Side-chain swaps in a nanobody against SdhE

The target is the FAD assembly factor SdhE from Phyllobacteriaceae: MQDNRATPMDDTNRRKQLIYRANHRGIKEMDIILGGFAERHVMGLDAESLDRFEAIMAEADRDLLSWFTGELPLPGHIDGPLFEAILADTLAARG

The starting nanobody, numbered sequentially along its chain: QVQLVESGGGLVQAGDSLRLSCAASGRGLENYIMGWFRQAPGKERERVASIGGPGGITDYADSVKGRFTISRDNAKRTLYLQMNTLKPEDTAVYYCAAIKSLLDSYWGQGTQVTVSS

The predicted pose of the binder on its target:
């Protein structure tokens, strides 16, 4: 196989790596929240949303959990619409 | 306290349209994310569409994009879901929810939508 050019396969590998990272957090609750969202949605996100999801995953788990639980307000540098989608998706799955 | 009551469900044919409504009793939901969720028999509940507070962003599950439209009227405290081009796979109980955080949410009792082929 000679495909050195990064297009669909590199994009697919990036998305698989993001799903893996989302499922291997330091807090079980964050595995459930981010891992669950990633498994259901990461393969379908457009490139901009994928970048924004990666940025959310770069935050510390304790901070993320404090925002998802409402203990602290969401800071301005976090993409509000995507954060809200993750929150809503998590609650849907919890039933 | 807050209660959410869905209406507008029913039995329809594939290709038909339905409009669901969700009436909120109580106050203080202006800053909540509002959403429609559905659960088909034997499946996990899934998010269908959501809309943020004033000026908020709508978001849709891929399976309904282009067919469903969410809207909210904060003055009437009502959330709507316009469902066009219905398919049998849209058959589910549809729930309305108001969400502020993982620990602060309200859910309706659900309304059945059945789409026959």
């Amino acid at each position: 196989m000679q495909d050195n050019r990064a297009t669909p396969m590199d994009d697919t590998n990036r998305r698989k790596q993001l799903i893996y990272r989302a499922n291997h957090r330091g807090i079980k609750e964050m595995d459930i929240i981010l891992g669950g969202f990633a498994e259901r949605h990461v393969m379908g996100l457009d490139a901009e949303s994928l970048d924004r999801f990666e940025a959310i995953m770069a935050e510390a788990d304790r901070d993320l959990l404090s925002w998802f639980t409402g203990e602290l307000p969401l800071p301005g540098h976090i993409d509000g619409p995507l954060f809200e989608a993750i929150l809503a998706d998590t609650l849907a799955a919890r039933g | 306290q807050v209660q959410l009551v869905e209406s507008g469900g029913g039995l329809v044919q594939a290709g038909d349209s339905l409009r669901l409504s969700c009436a909120a009793s109580g106050r203080g939901l202006e800053n909540y994310i509002m959403g429609w969720f559905r659960q088909a028999p034997g499946k996990e509940r899934e998010r269908v569409a959501s809309i943020g507070g004033p000026g908020g962003i709508t978001d849709y599950a891929d399976s309904v994009k282009g067919r469903f439209t969410i809207s909210r009227d904060n003055a009437k405290r009502t959330l709507y879901l316009q469902m066009n081009t219905l398919k049998p796979e849209d058959t589910a109980v549809y729930y309305c929810a108001a969400i502020k955080s993982l620990l602060d949410s309200y859910w309706g009792q659900g309304t059945q939508v059945t789409v026959s082929s």

All structures and binding effects here are computed rather than measured, so they may be mistaken.

What does L102M, in the binder's CDR3, do? Predicted affinity decreases. Like leucine, methionine lies against the target's Ile33, Phe68, Leu87, Thr90, Leu91 and Arg94 and keeps a backbone hydrogen bond with Phe68. The contacts do not explain the drop, though the more flexible chain may cost more to hold still.

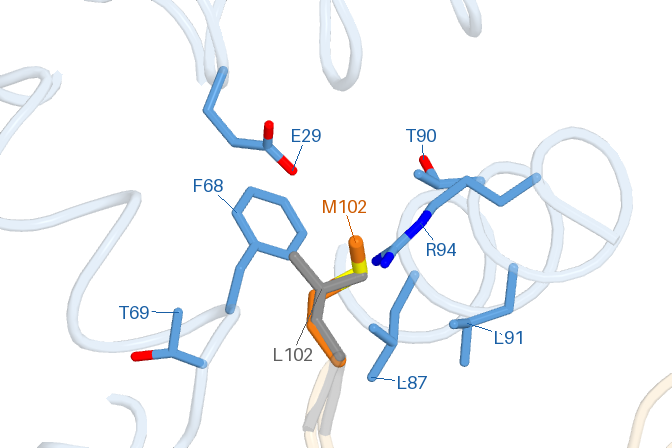
L102M near the target's Phe68, Leu87 and Leu91, with the old side chain gray, the new one orange and target residues blue. These views use one predicted model apiece and draw its polar contacts as dashes; the text counts only contacts that most of the models share.

How do I33L in CDR1, I57R in CDR2 and S101E in CDR3 fare together? The variant scores far below the running best, still the starting design. The original residues meet the target's Glu84, Pro81 and Thr69, respectively, with Ser101 hydrogen-bonding to the Thr69 backbone. The variant cannot be placed reliably, and no single swap can be blamed.

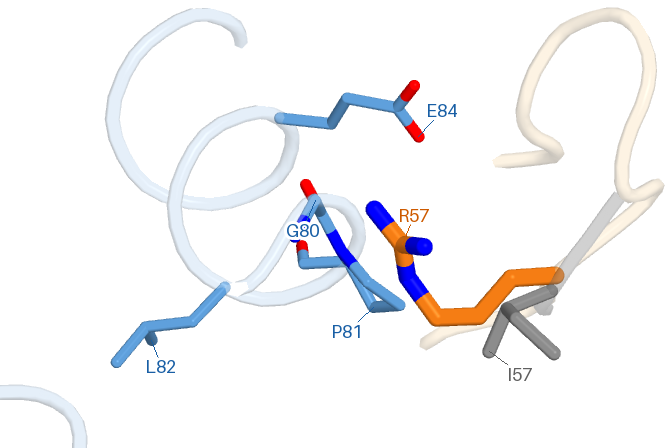
I57R laid onto the earlier pose, near the target's Pro81 and Glu84.

What about D59N in CDR2 with L102F and L103E in CDR3? This variant ranks worse. Asn59 sits closer against the target's Ala85, and Phe102 keeps leucine's partners while adding Thr69. Glu103, however, only grazes Thr69, where leucine rested firmly. That loss may matter, but the swaps are not separated.

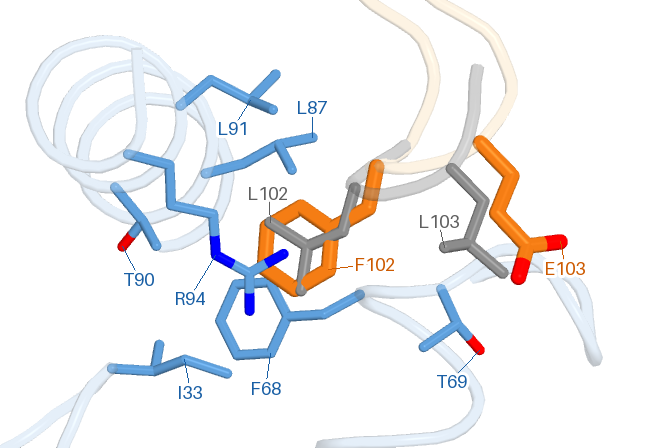
L102F and L103E with the target's Phe68, Thr69 and Leu91.

How does L102Y compare? It scores about level with the running best. Tyrosine retains the target's Ile33, Phe68 and Thr90 and the backbone bond to Phe68. It gives up packing with Leu87, Leu91 and Arg94, but its backbone hydrogen-bonds to Arg94, which may offset the loss. Leucine stays.

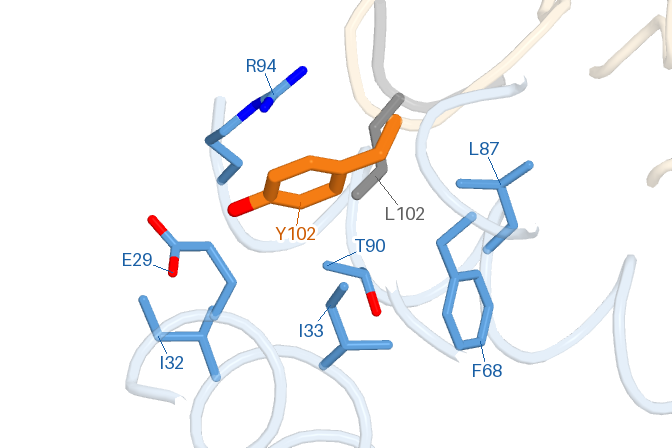
L102Y among the target's Ile33, Phe68, Thr90 and Arg94.

What follows from combining I33K, I99M in CDR3 and L102F? Predicted affinity is much lower. Originally, the binder's Ile33 touches the target's Glu84, while Ile99 covers Leu87, Ala88 and Leu91. Lysine could in principle pair with Glu84, but no dependable binding geometry emerges to show it.

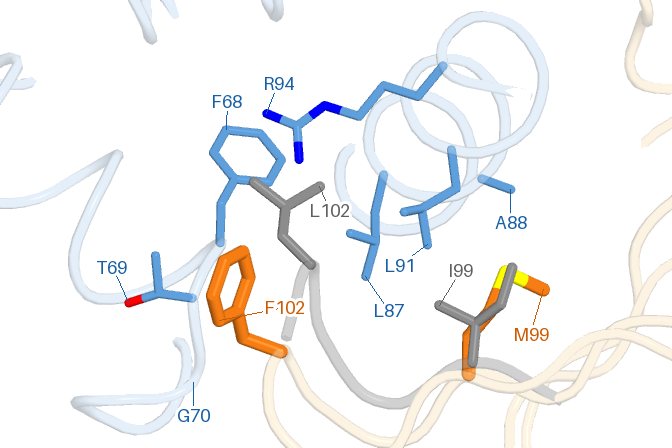
L102F and I99M laid onto the earlier pose, near the target's Phe68, Leu87 and Leu91.

Where do I33L, S101D and L102F leave the design? It is far inferior by the score, and its placement is uncertain. Aspartate probably cannot replace the Ser101 hydroxyl as a hydrogen-bond donor to the target's Thr69 backbone, although either accompanying swap could also contribute.

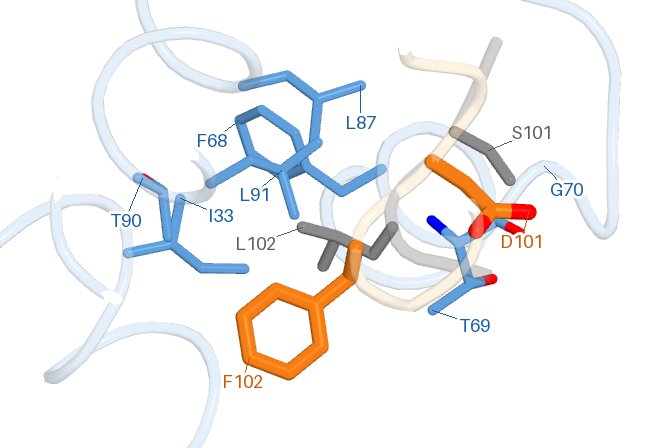
L102F and S101D near the target's Phe68, Thr69 and Leu87.

What is the effect of K100R, L102D and S105Y, all in CDR3? Predicted affinity decreases sharply, with no trustworthy pose. Lys100 and Ser105 only brush the target's Leu87 and Leu91, whereas Leu102 fills a largely nonpolar patch. Burying a charge there is a plausible cause, though it is not isolated.

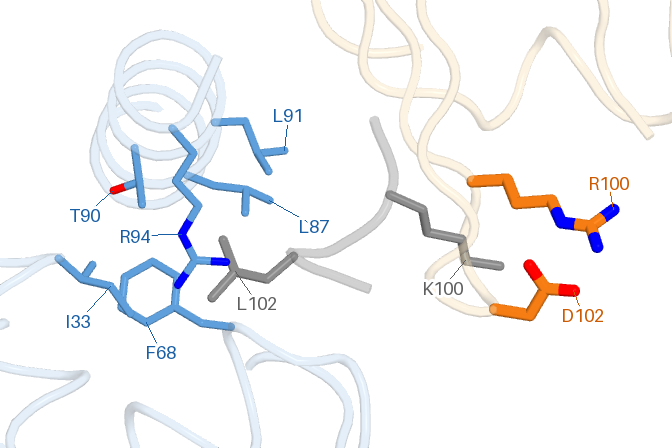
L102D and K100R laid onto the earlier pose, near the target's Phe68, Leu87 and Leu91.

And L102Q with L103F and S105A? The variant ranks far worse, and its new contacts cannot be read with confidence. Glutamine brings a polar amide to leucine's greasy patch, while phenylalanine adds bulk beside the target's Thr69. Either might disturb the loop.

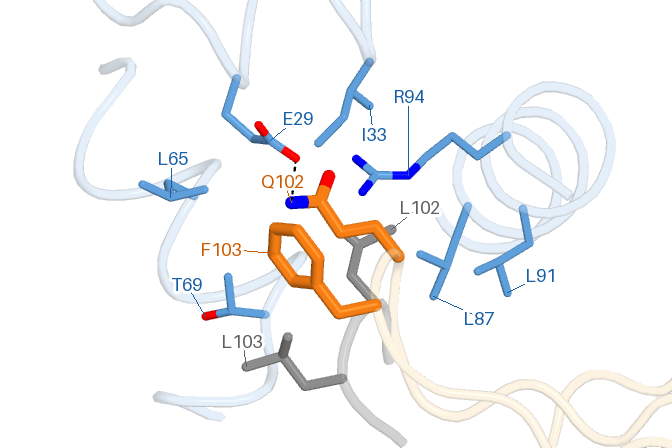
L102Q and L103F near the target's Thr69, Leu87 and Leu91.

What happens with I57K? Predicted affinity increases, and this variant becomes the running best. Lysine lies against the target's Pro81, as isoleucine did, and the binder's framework Arg45 gains packing with Ala92. A positive charge may suit this acidic target, but the local contacts offer no clear explanation.

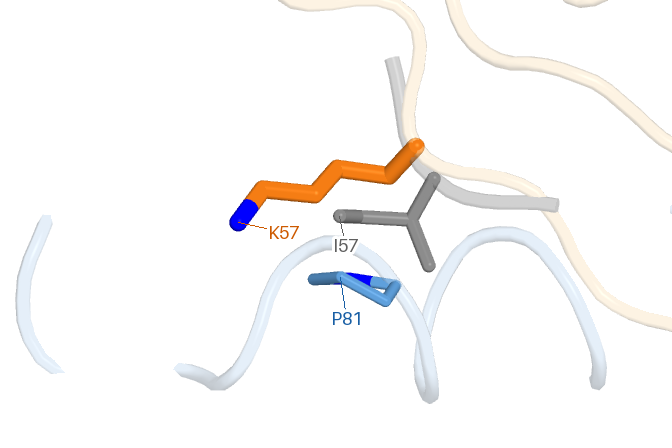
I57K beside the target's Pro81.

With Lys57 in place, how do G52R in CDR2, I99Y and L103S perform? The variant scores above the running best and replaces it. Gly52 hardly reached the target's Glu84, whereas arginine lies along it and forms a salt bridge. Tyr99 covers Leu87, Ala88 and Leu91, as isoleucine did. Ser103 trades leucine's packing against Thr69 for a hydrogen bond to its backbone. The new polar links plausibly help, but the credit belongs to the group.

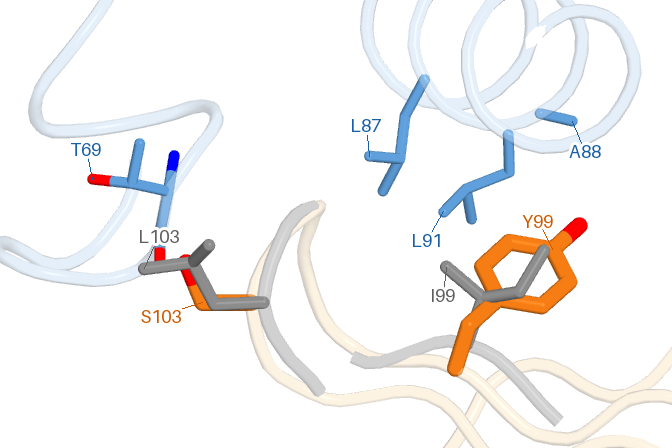
I99Y and L103S with the target's Thr69, Leu87, Ala88 and Leu91.

What do N31L in CDR1, K57N and S105A make of this design? Predicted affinity is essentially unchanged, so the running best stands. Binder positions 31 and 57 make no lasting contact before or after, Lys57 having lost its steady hold on the target's Pro81. Ala105 settles against Leu91, which serine only skimmed.

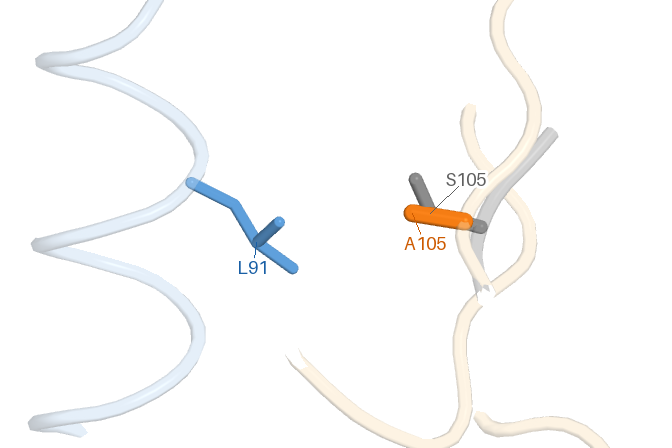
S105A, from the combined variant, beside the target's Leu91.

How does S105A do alone? It ranks about the same and is not kept. The alanine methyl again meets the target's Leu91, but this small contact apparently adds little.

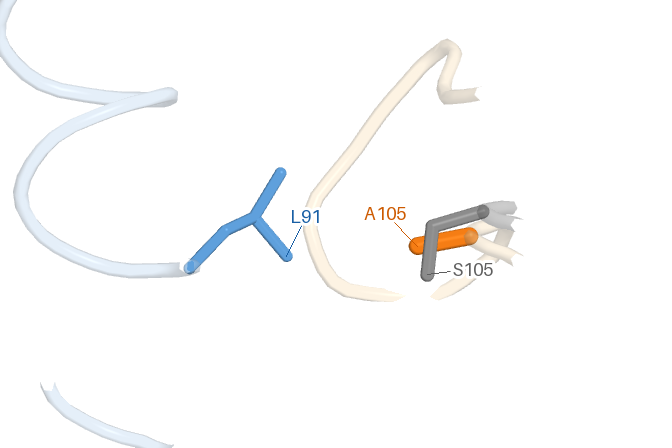
S105A alone beside the target's Leu91.

What comes of I33P? The variant scores far below the running best. The pose shifts, and binder position 33 leaves the target's Glu84 for Thr69, Gly70 and Leu87. Ser101 loses its bond to Thr69, while framework Phe37 and Arg45 lose Ala92 and Gly95, respectively. New contacts, including a hydrogen bond from Arg52 to the target's Trp67 backbone, do not compensate. Proline, rigid and lacking a backbone NH, may distort the base of CDR1.

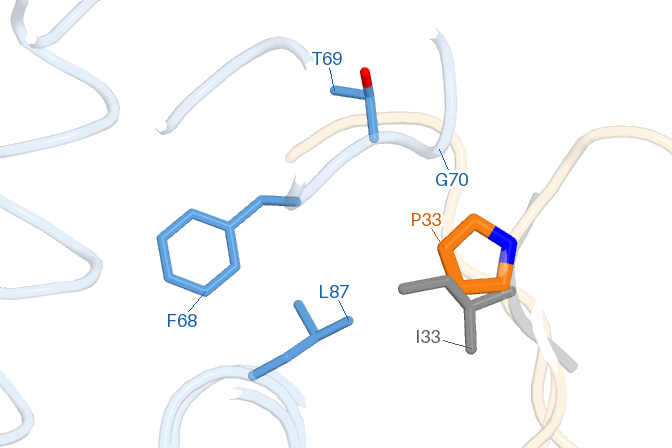
I33P near the target's Thr69, Gly70 and Leu87, with the old binder laid onto the new pose.

What does P54A, in CDR2, do? Predicted affinity holds roughly steady, and proline stays. Neither residue engages the target consistently, and the ring's stiffness seems dispensable here.

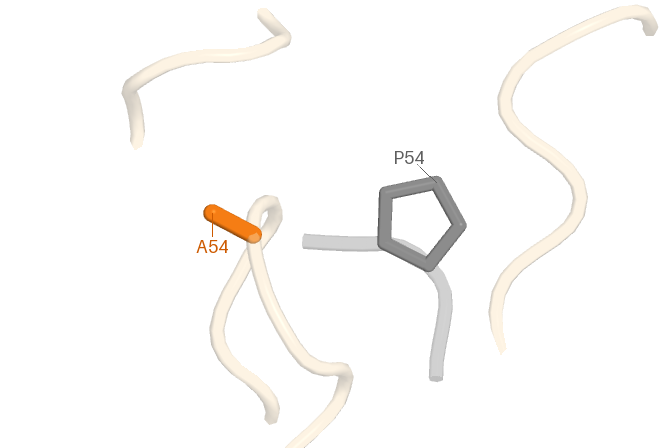
P54A, with the old binder laid onto the new pose and no target residue close enough to draw.

And G55P, next door? It is about equal by the score and is not adopted. Neither glycine nor proline holds a target contact, and the loop appears to tolerate the added rigidity.

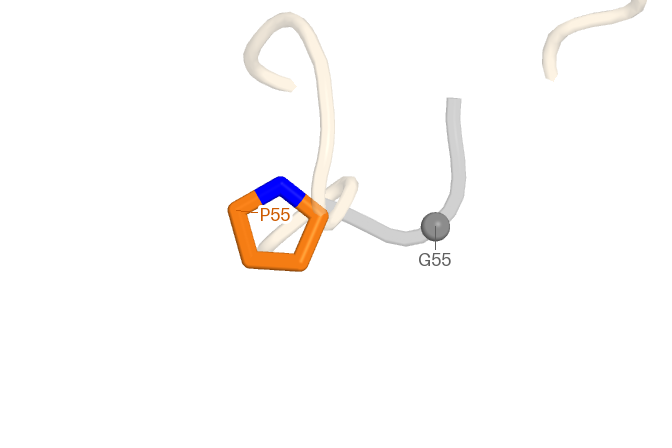
G55P, with the old binder laid onto the new pose and no target residue within drawing range.

How does the combination of R52T, Y99I and S105R rank? Far worse, with no reliable placement on the target. Threonine cannot make Arg52's salt bridge to the target's Glu84, and Arg105 puts a long, charged chain near Leu91. Ile99 worked in earlier designs, which makes the other swaps likelier suspects.

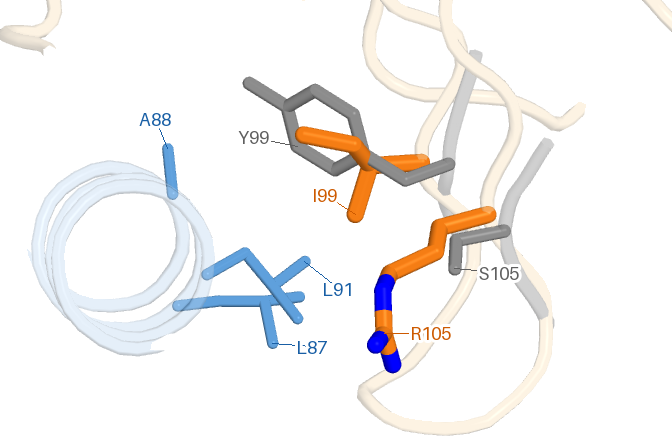
Y99I and S105R near the target's Leu87, Ala88 and Leu91.

What about N31L alone? The variant scores much the same, and asparagine stays. Neither side chain keeps in touch with the target, so the added hydrophobicity probably has nothing to work with.

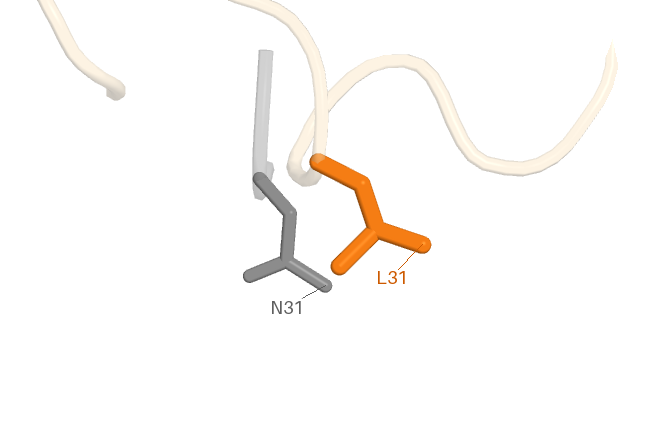
N31L, with no target residue near enough to draw.

What results from I33V, Y99F and S101G? Predicted affinity is far lower, and the binding geometry is unresolved. Valine shortens the side chain facing the target's Glu84, phenylalanine removes a hydroxyl from the ring over Leu87, Ala88 and Leu91, and glycine removes the side chain that bonded to Thr69. Their separate effects are unknown.

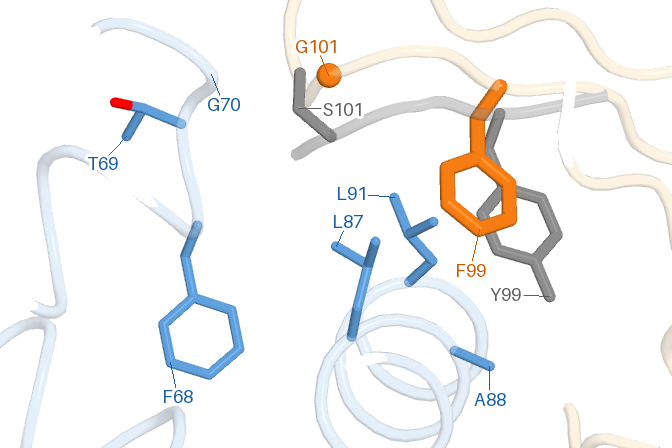
Y99F and S101G laid onto the earlier pose, near the target's Thr69, Leu87 and Leu91.

The best design overall carries G52R, I57K, I99Y and L103S, ranks far better than the start and has a confidently predicted interface: QVQLVESGGGLVQAGDSLRLSCAASGRGLENYIMGWFRQAPGKERERVASIRGPGGKTDYADSVKGRFTISRDNAKRTLYLQMNTLKPEDTAVYYCAAYKSLSDSYWGQGTQVTVSS

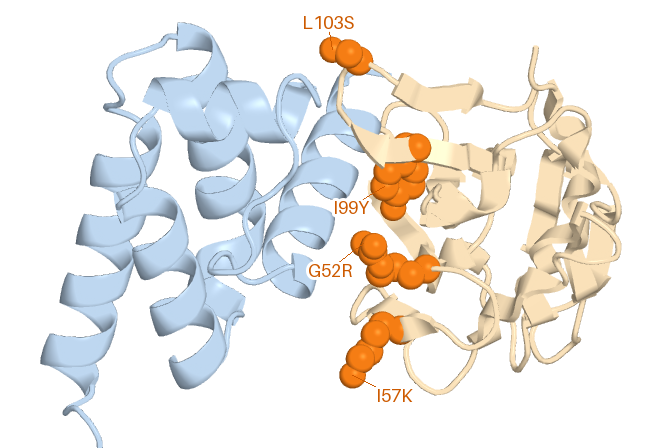
The final complex, with the target pale blue, the binder pale orange and side chains that differ from the start as orange spheres.

The predictions favor a binder that covers the target's nonpolar helical face and makes polar links at its edges. Leucine at binder position 102 fills the patch around the target's Ile33, Phe68, Leu87 and Leu91. Tyrosine does about as well there, and methionine does worse. Position 99 suits a sizable hydrophobic or aromatic side chain over Leu87, Ala88 and Leu91, while framework Phe37, Arg45, Arg47 and Trp107 cover the stretch from Ala88 to Gly95.

At the edges, the favored design has serines at 101 and 103 hydrogen-bonding to the target's Thr69 backbone, and Arg52 and the binder's Ile33 against Glu84. Lysine at 57 helps when introduced but later seems replaceable. Binder positions 31, 54 and 55 tolerate the swaps tried, as does 105 with alanine.

The predictions argue against proline at binder position 33. Other replacements there, loss of Ser101 or Arg52, and aspartate or glutamine at 102 also look risky, although those warnings rest on combined swaps.